Shaping a helical minibinder against a hookworm Tim10/DDP protein

A tyrosine juts from a helix of the target, amid a long stretch of largely nonpolar surface with charged residues along its edges. The target is a Tim10/DDP family zinc finger from Ancylostoma ceylanicum, and the binder is a 91-residue miniprotein with two long helices.

Target sequence: MVYTMVNTIDRVEIMDQLSRCAMTCYDKLVQKFGPDASKYTETQMLQFNDSLDKCVAVCADDHIKLIPEIKKRFAKSL

Starting binder: DAEEEMEEAIEELEEELEELVEELGDELQAALMERILLPRSLRKAKVRKASPAQKQIPKLIVKKMKKRMKKKVKKEIKDLKKDVKKKLKKQ

The predicted pose of the binder on its target:
């Protein structure tokens, strides 16, 4: 029963959306800092990583809503 | 008896949600690693060998994201347990 409720979520679509969001974050930062990370200064690398982490966190926040949705479906099955 | 069965079902849900978070994290880590190794702006270049530091970046980001999502799972499960107990008391 629990396994079935988790599987009613379109996992492939969510994973695809999250992955595309994260790749977009990376591409935008490469446009800003340049395509060759080996040429980044230590400060540039720290800024790149911090910005990437923040951008990916926004992607995750947009998709974290699946957890309350699954809980709601479980509660209805009670 | 009924309360005990509901608690077991809720624990199973928690385990499945945590497993889902791990799967999402693994997919995200793979996507970031792929982007680092095969950047679109360098499509003519051969696949680059990522440095140890570059390979660590996706792991750190995903670890932080997984921790955050698992914290949300625990909060929602805690709320669900409270709601179920209230419902059983009213019946």
């Amino acid at each position: 029963m629990v396994y079935t409720m988790v599987n009613t979520i379109d996992r492939v679509e969510i994973m695809d959306q999250l992955s595309r969001c994260a790749m977009t974050c990376y591409d935008k930062l490469v446009q800003k800092f340049g395509p060759d990370a080996s040429k980044y200064t230590e400060t540039q690398m720290l800024q790149f990583n911090d910005s990437l982490d923040k951008c990916v966190a926004v992607c995750a926040d947009d998709h974290i809503k699946l957890i309350p949705e699954i809980k709601k479906r479980f509660a209805k099955s009670l | 008896d009924a309360e005990e069965e509901m608690e077991e079902a809720i624990e199973e849900l928690e385990e499945e949600l945590e497993e889902l978070v791990e799967e999402l994290g693994d997919e995200l880590q793979a996507a970031l690693m792929e982007r680092i190794l095969l950047p679109r702006s360098l499509r003519k270049a051969k696949v680059r060998k990522a440095s140890p530091a570059q390979k660590q970046i996706p792991k750190l980001i995903v670890k932080k994201m997984k921790k955050r999502m698992k914290k949300k799972v625990k909060k929602e499960i805690k709320d669900l347990k409270k709601d179920v107990k209230k419902k059983l008391k009213k019946q």

Every structure here is modelled, and the effect of each mutation is inferred from computation rather than measured. Each candidate is built on and compared with the template, the best design so far. Residues belong to the binder unless marked as the target's.

1. Problem: What follows from E27R/R48M/V73A, in the first helix, connecting loop and second helix respectively? Solution: The set is predicted to be tolerated, with no gain, so the template stands. R27 lies against target M15 as glutamate did, suggesting that this contact does not depend on charge. A73 still reaches target I67, and position 48 has no lasting contact either way.

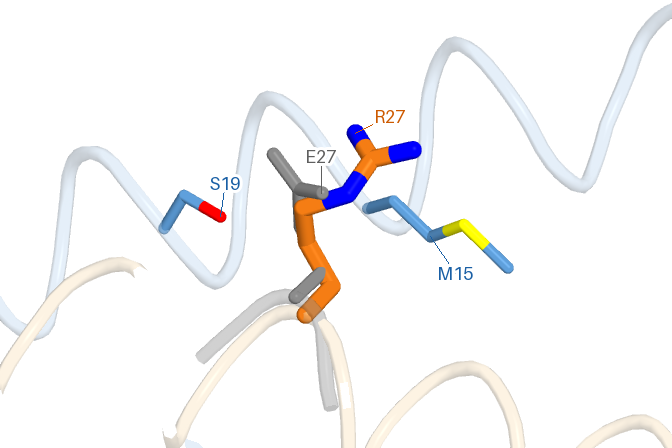
E27R beside target M15 and S19, with the old side chain gray, the new one orange and target residues blue. Here and below, any dashes link polar atoms that lie close in one sampled model; the text goes by what most predictions agree on, which may be fewer bonds.

2. Problem: Does E23D/A31S, in the first helix, make a difference? Solution: It is computed to be neutral and is not kept. The shorter D23 preserves the salt bridge to target R11. S31 turns a nonpolar contact with target S19 into a hydrogen bond, which may merely replace one made with water.

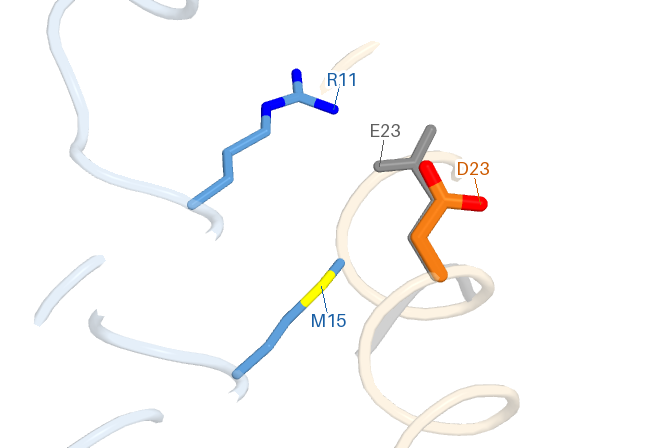
E23D with target R11 and M15.

3. Problem: What happens with L20F/L80F, one phenylalanine in each helix? Solution: The pair is predicted to strengthen binding and becomes the template. L20 rested on target R11, whereas F20 also reaches target I14, M15 and L66. F80 keeps leucine's partners, target K71 and F74. The broad ring at 20 plausibly fills a nonpolar hollow, although the two mutations are not tested separately.

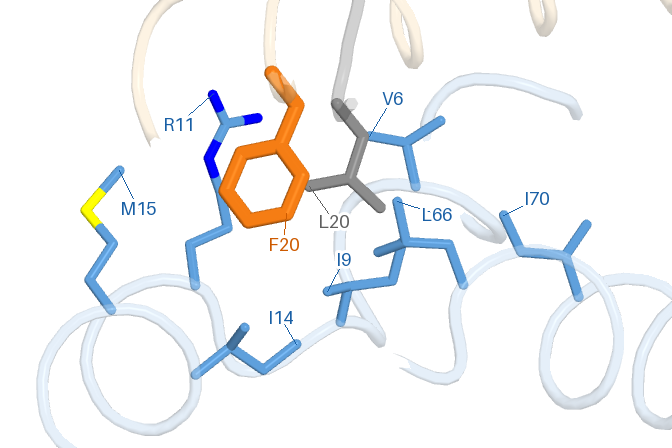
L20F among target V6, I9, R11, I14, M15, L66 and I70.

4. Problem: How do the smaller side chains of E27A/I36V/L60V/R68Q fare? Solution: They are predicted to impair binding and are dropped. A27 only grazes target M15, V60 loses a faint touch on target N49, and Q68 gives up arginine's salt bridge to target D53. V36 stays on target Y26. Several losses may add together.

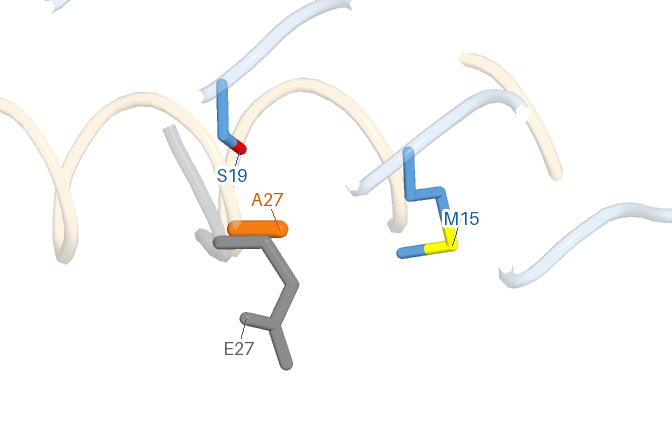
E27A near target M15 and S19.

5. Problem: What about R40E/A53G/Q54D/I77V, mostly near the turn between the helices? Solution: No real change is predicted, and the template stays. E40 loses the salt bridge to target D27, D54 leaves target A37, G53 skims the same target loop, and V77 loosens on target I67. The binder shifts, and a new bridge from E27 to target R11 may help compensate.

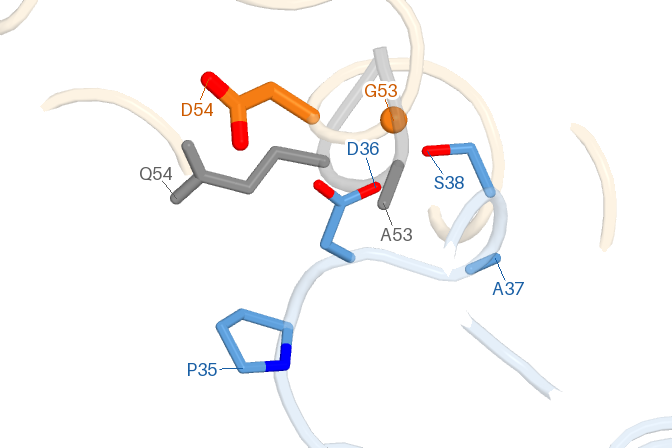
Q54D and A53G by target P35, D36, A37 and S38, with the old binder laid onto the new pose.

6. Problem: Where does I36L/L60R/F80M lead? Solution: This candidate is computed to be unfavorable and is set aside. R60 gains a hydrogen bond to target N49 and a salt bridge to target D53, while R68 switches from target D53 to target D61. L36 and M80 keep their predecessors' partners. The contacts do not explain the decline, though flexible methionine may cover target F74 less well than a ring.

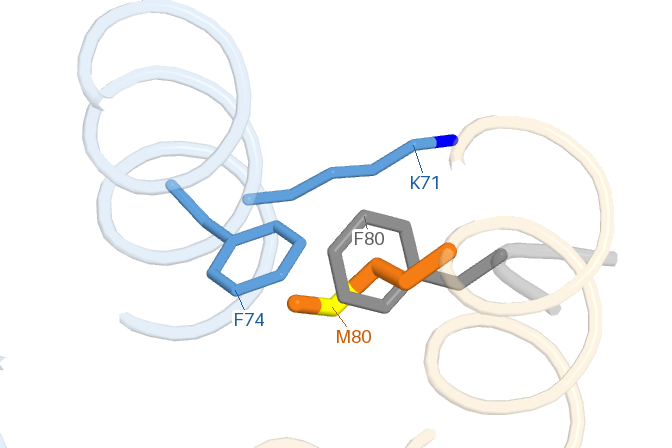
F80M against target K71 and F74.

7. Problem: What is the effect of R40Y/I61S/K87F? Solution: Binding is predicted to weaken, so none is kept. I61 spanned target L52, D53 and V56, but small, polar S61 reaches only the leucine. Y40 forfeits the bridge to target D27, and F87 gains target L78. Since candidate 5 lost that bridge without penalty, position 61 is the likelier cause.

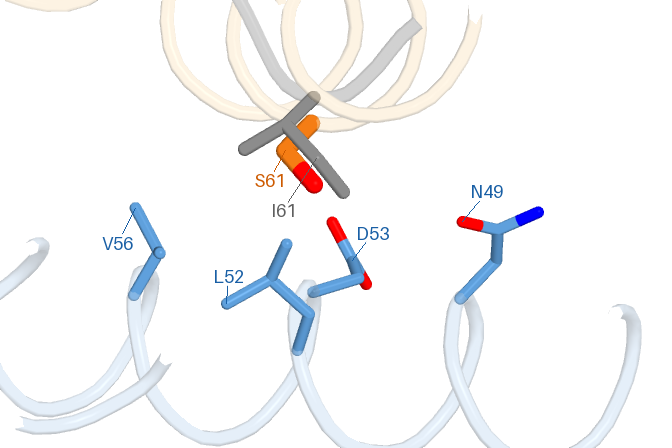
I61S with target N49, L52, D53 and V56.

8. Problem: How does the first helix respond to E16A/I36V? Solution: The pair is predicted to be tolerated, leaving the template unchanged. A16 loses glutamate's contact with target V6, while V36 still meets target Y26. The glutamate appears dispensable, and I36V looks an unlikely sole cause of candidate 4's decline.

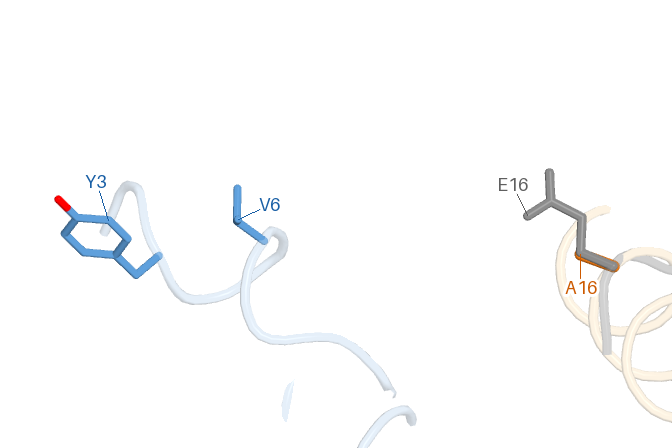
E16A near target Y3 and V6.

9. Problem: What comes of A9I/F20Y/Q54K? Solution: It is predicted to be severely damaging and is discarded. No reliable pose emerges, so the new contacts are unknown. In the template, A9 brushes target V2, Q54 meets target A37, and F20 nestles among target R11, I14, M15 and L66. Burying a hydroxyl there could be costly, but the other mutations may share the blame.

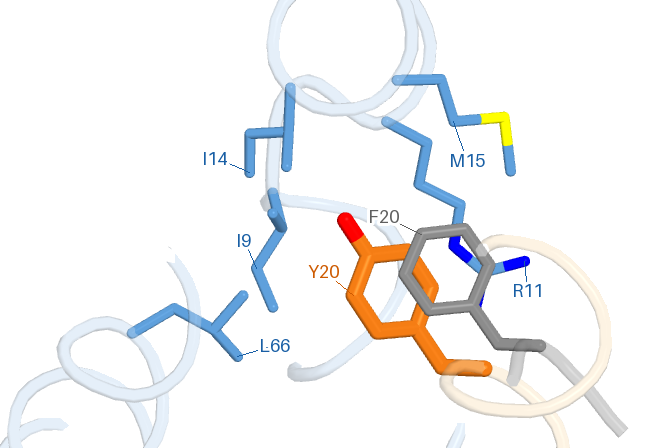
F20Y with target I9, R11, I14, M15 and L66.

10. Problem: What do the aromatic rings of I36F/D83W do? Solution: Their net effect is computed to be negligible, and neither is retained. F36 stays on target Y26, and W83 trades a faint touch on target K71 for packing on target A75. As the binder shifts, L28 gains target M15 but F20 loses it, so gains and losses seem to cancel.

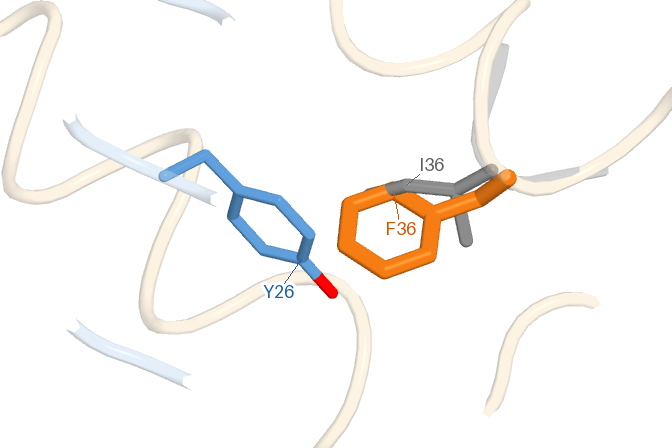
I36F at target Y26, with the old binder laid onto the new pose.

11. Problem: Does E16W/R35I/V84W alter the picture? Solution: Predicted binding stays about level, and the template holds. W16 extends beyond target V6 to target R11 and I70. However, I35 loses the bridge to target D27 while keeping target M23 and Y26, and W84 leaves target F74. A bigger side chain need not mean more contact.

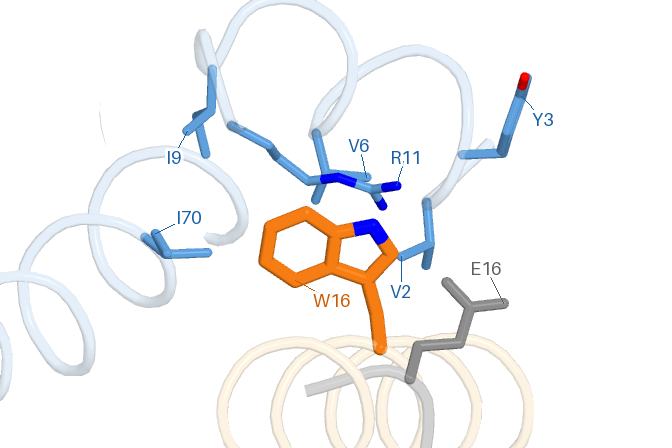
E16W among target V2, Y3, V6, I9, R11 and I70.

12. Problem: How is L24R/L28K/I61F received? Solution: It is predicted to impair binding greatly and is rejected, with no dependable pose to inspect. L24 lay on target M15, L18 and I64, L28 on target L18, and I61 on target L52, D53 and V56. Positive charges probably suit the leucines' greasy surroundings poorly, and F61 may add crowding.

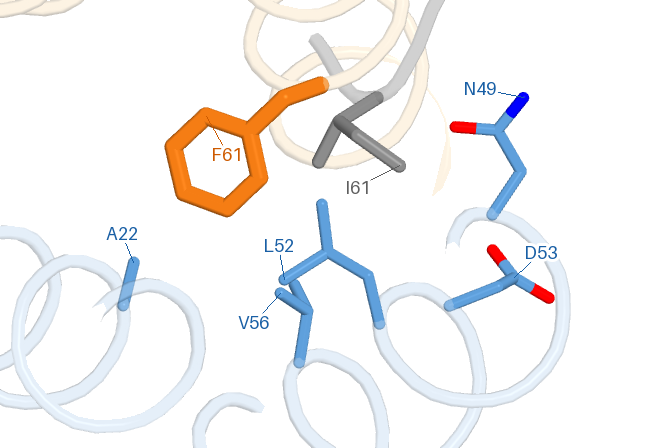
I61F with target A22, N49, L52, D53 and V56.

13. Problem: What results from E27Q/I57V/R68Q? Solution: The combination is predicted to be damaging and is not adopted. Q27 remains on target M15, but V57 moves from target F48 to the polar target N49. Q68 again loses the bridge to target D53, although K64 picks it up. Both candidates carrying R68Q decline, which casts suspicion on it without isolating it.

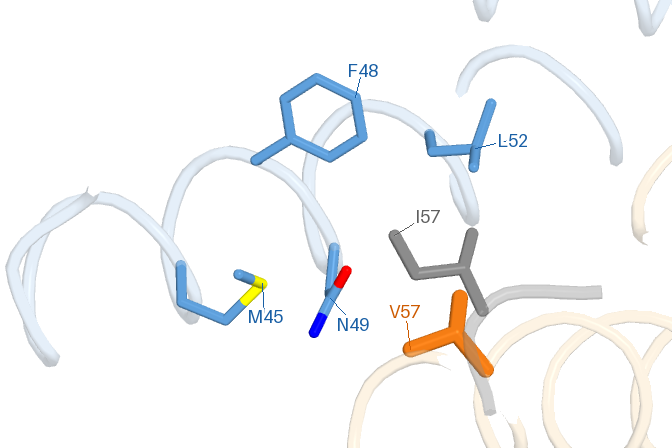
I57V near target M45, F48, N49 and L52.

14. Problem: What changes with L13W/E16V/L17F/K87V, mostly early in the first helix? Solution: The set is predicted to be tolerated, without benefit, and is not kept. W13 adds target M5, F17 exchanges target L66 for target V6 and I70, and V16 moves from target V6 to target V2. V87 loses a marginal contact. This region seems to accept varied nonpolar shapes.

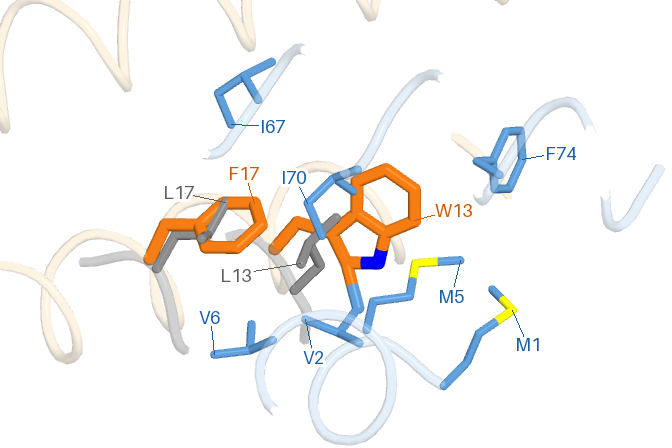
L13W and L17F among target M1, V2, M5, V6, I67, I70 and F74.

15. Problem: How do I36F/I57V behave together? Solution: They are computed to be unfavorable, and the template is retained. F36 adds target L52 to its contact with target Y26, while V57 again slips from target F48 to target N49. I36F was tolerated in candidate 10, so suspicion falls on the shortened side chain at 57.

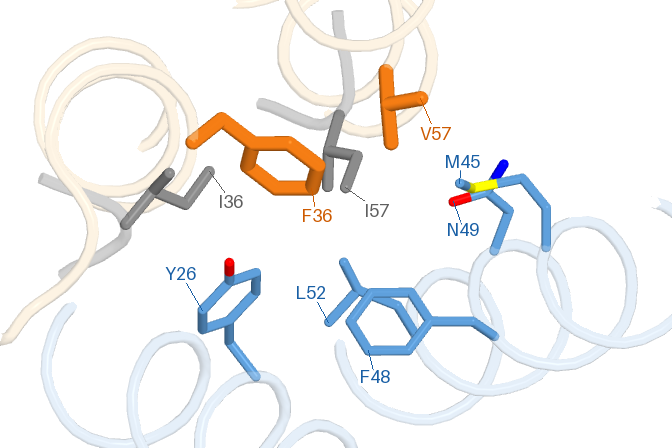
I36F and I57V with target Y26, M45, F48, N49 and L52.

16. Problem: What does A31Y/I57Q/M65R bring? Solution: Binding is predicted to weaken sharply, so all are dropped, and the complex cannot be placed with confidence. In the template, A31 sits on target M23, I57 on target F48, and M65 close to target V56. Bulk or polarity at these nonpolar contacts could each be responsible.

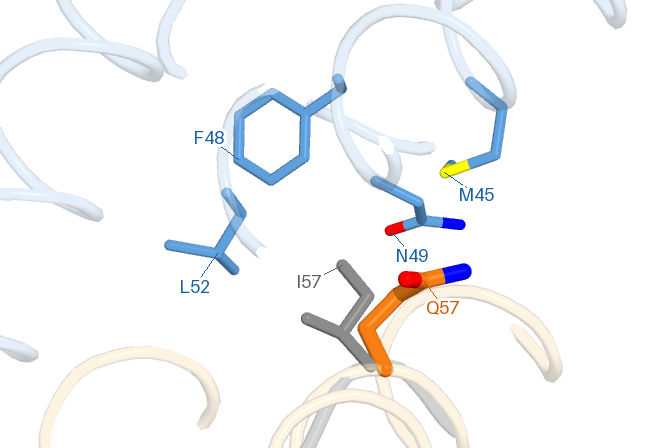
I57Q by target M45, F48, N49 and L52, with the variant laid onto the earlier design's pose.

17. Problem: What is the outcome of E27D/P39A/V84L? Solution: It is predicted to be advantageous and becomes the template. D27 keeps target M15 and adds a salt bridge to target R11, while L84 leaves target F74 to graze target L78. Position 39 has no lasting contact, but removing proline may relax the helix. The binder shifts, bringing L28 onto target M15 and S19, and no single mutation can claim the gain.

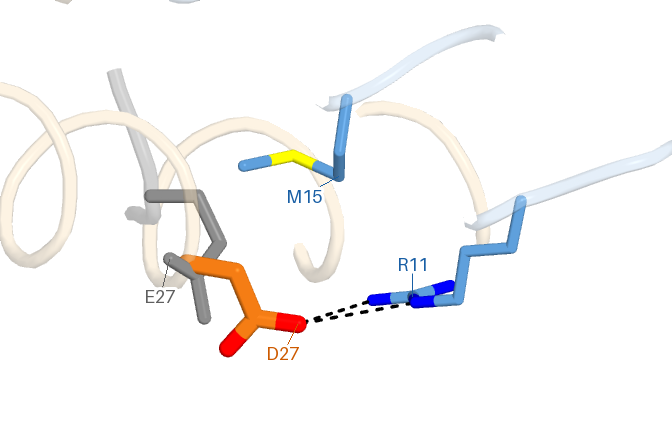
E27D with target R11 and M15.

18. Problem: What happens under E16A/P58V/K72I/D83E? Solution: These mutations are predicted to improve binding and are carried forward. I72 gives up lysine's bridge to target D61 but packs on target A60 as well as target I64. The longer E83 reaches a salt bridge with target K71. V58 stays on target Y26 and may steady its helix, while A16 keeps target Y3 but loses target V2. A better match of side chains to nonpolar and charged patches is a plausible shared cause.

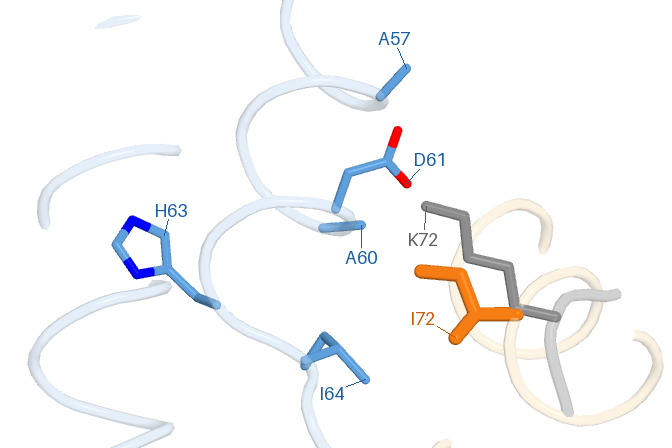
K72I among target A57, A60, D61, H63 and I64.

19. Problem: How does E19K/V58F/F80P/E83L compare? Solution: It is computed to be unfavorable and is left behind. P80 loses target K71 and F74 and probably distorts the helix. L83 touches target K71 but cannot pair with its charge, and K19 loses a slight contact with target Y3. F58 adds target M23, apparently too little to compensate.

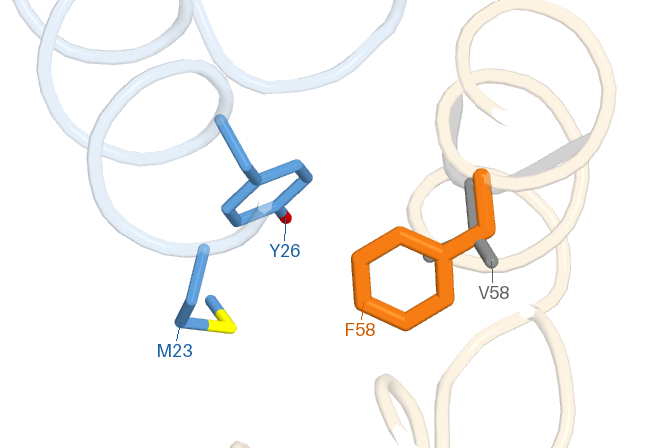
V58F with target M23 and Y26.

The best design is candidate 18, which carries E16A/L20F/E27D/P39A/P58V/K72I/L80F/D83E/V84L and is predicted to bind far better than the start, with a confidently modelled interface.

Final binder: DAEEEMEEAIEELEEALEEFVEELGDDLQAALMERILLARSLRKAKVRKASPAQKQIVKLIVKKMKKRMKKIVKKEIKDFKKELKKKLKKQ

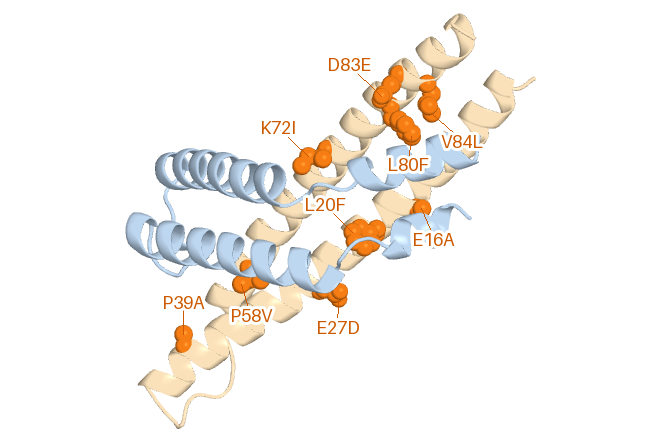
The final complex, with the target pale blue, the binder pale orange and side chains that differ from the start as orange spheres.

What does this target want? The predictions favor continuous nonpolar packing from both helices. On the first, phenylalanine at 20 fits among target V6, I9, R11 and L66, and leucines at 24 and 28 cover the patch around target M15. Target Y26 is surrounded by branched side chains at 36, 57, 58 and 61, with isoleucine preferred at 57 and 61. Further along, M65 and I72 cover target A60, and phenylalanine at 80 rests on target F74.

Along the edges, the predictions favor complementary charges: acids at 23 and 83 for target R11 and K71, and bases at 64 and 68 for target D53 and D61. Aspartate suits 27, though its bridge to target R11 does not persist in the final model. Positions 13, 16 and 17 appear permissive, and extra bulk or polar contacts bring no automatic gain.

The predictions argue against a hydroxyl at 20, positive charges at 24, 28 or 65, smaller or polar residues at 57 and 61, a ring at 61, glutamine at 68, and methionine or proline at 80. Each of these warnings is an inference from mutations made in combination.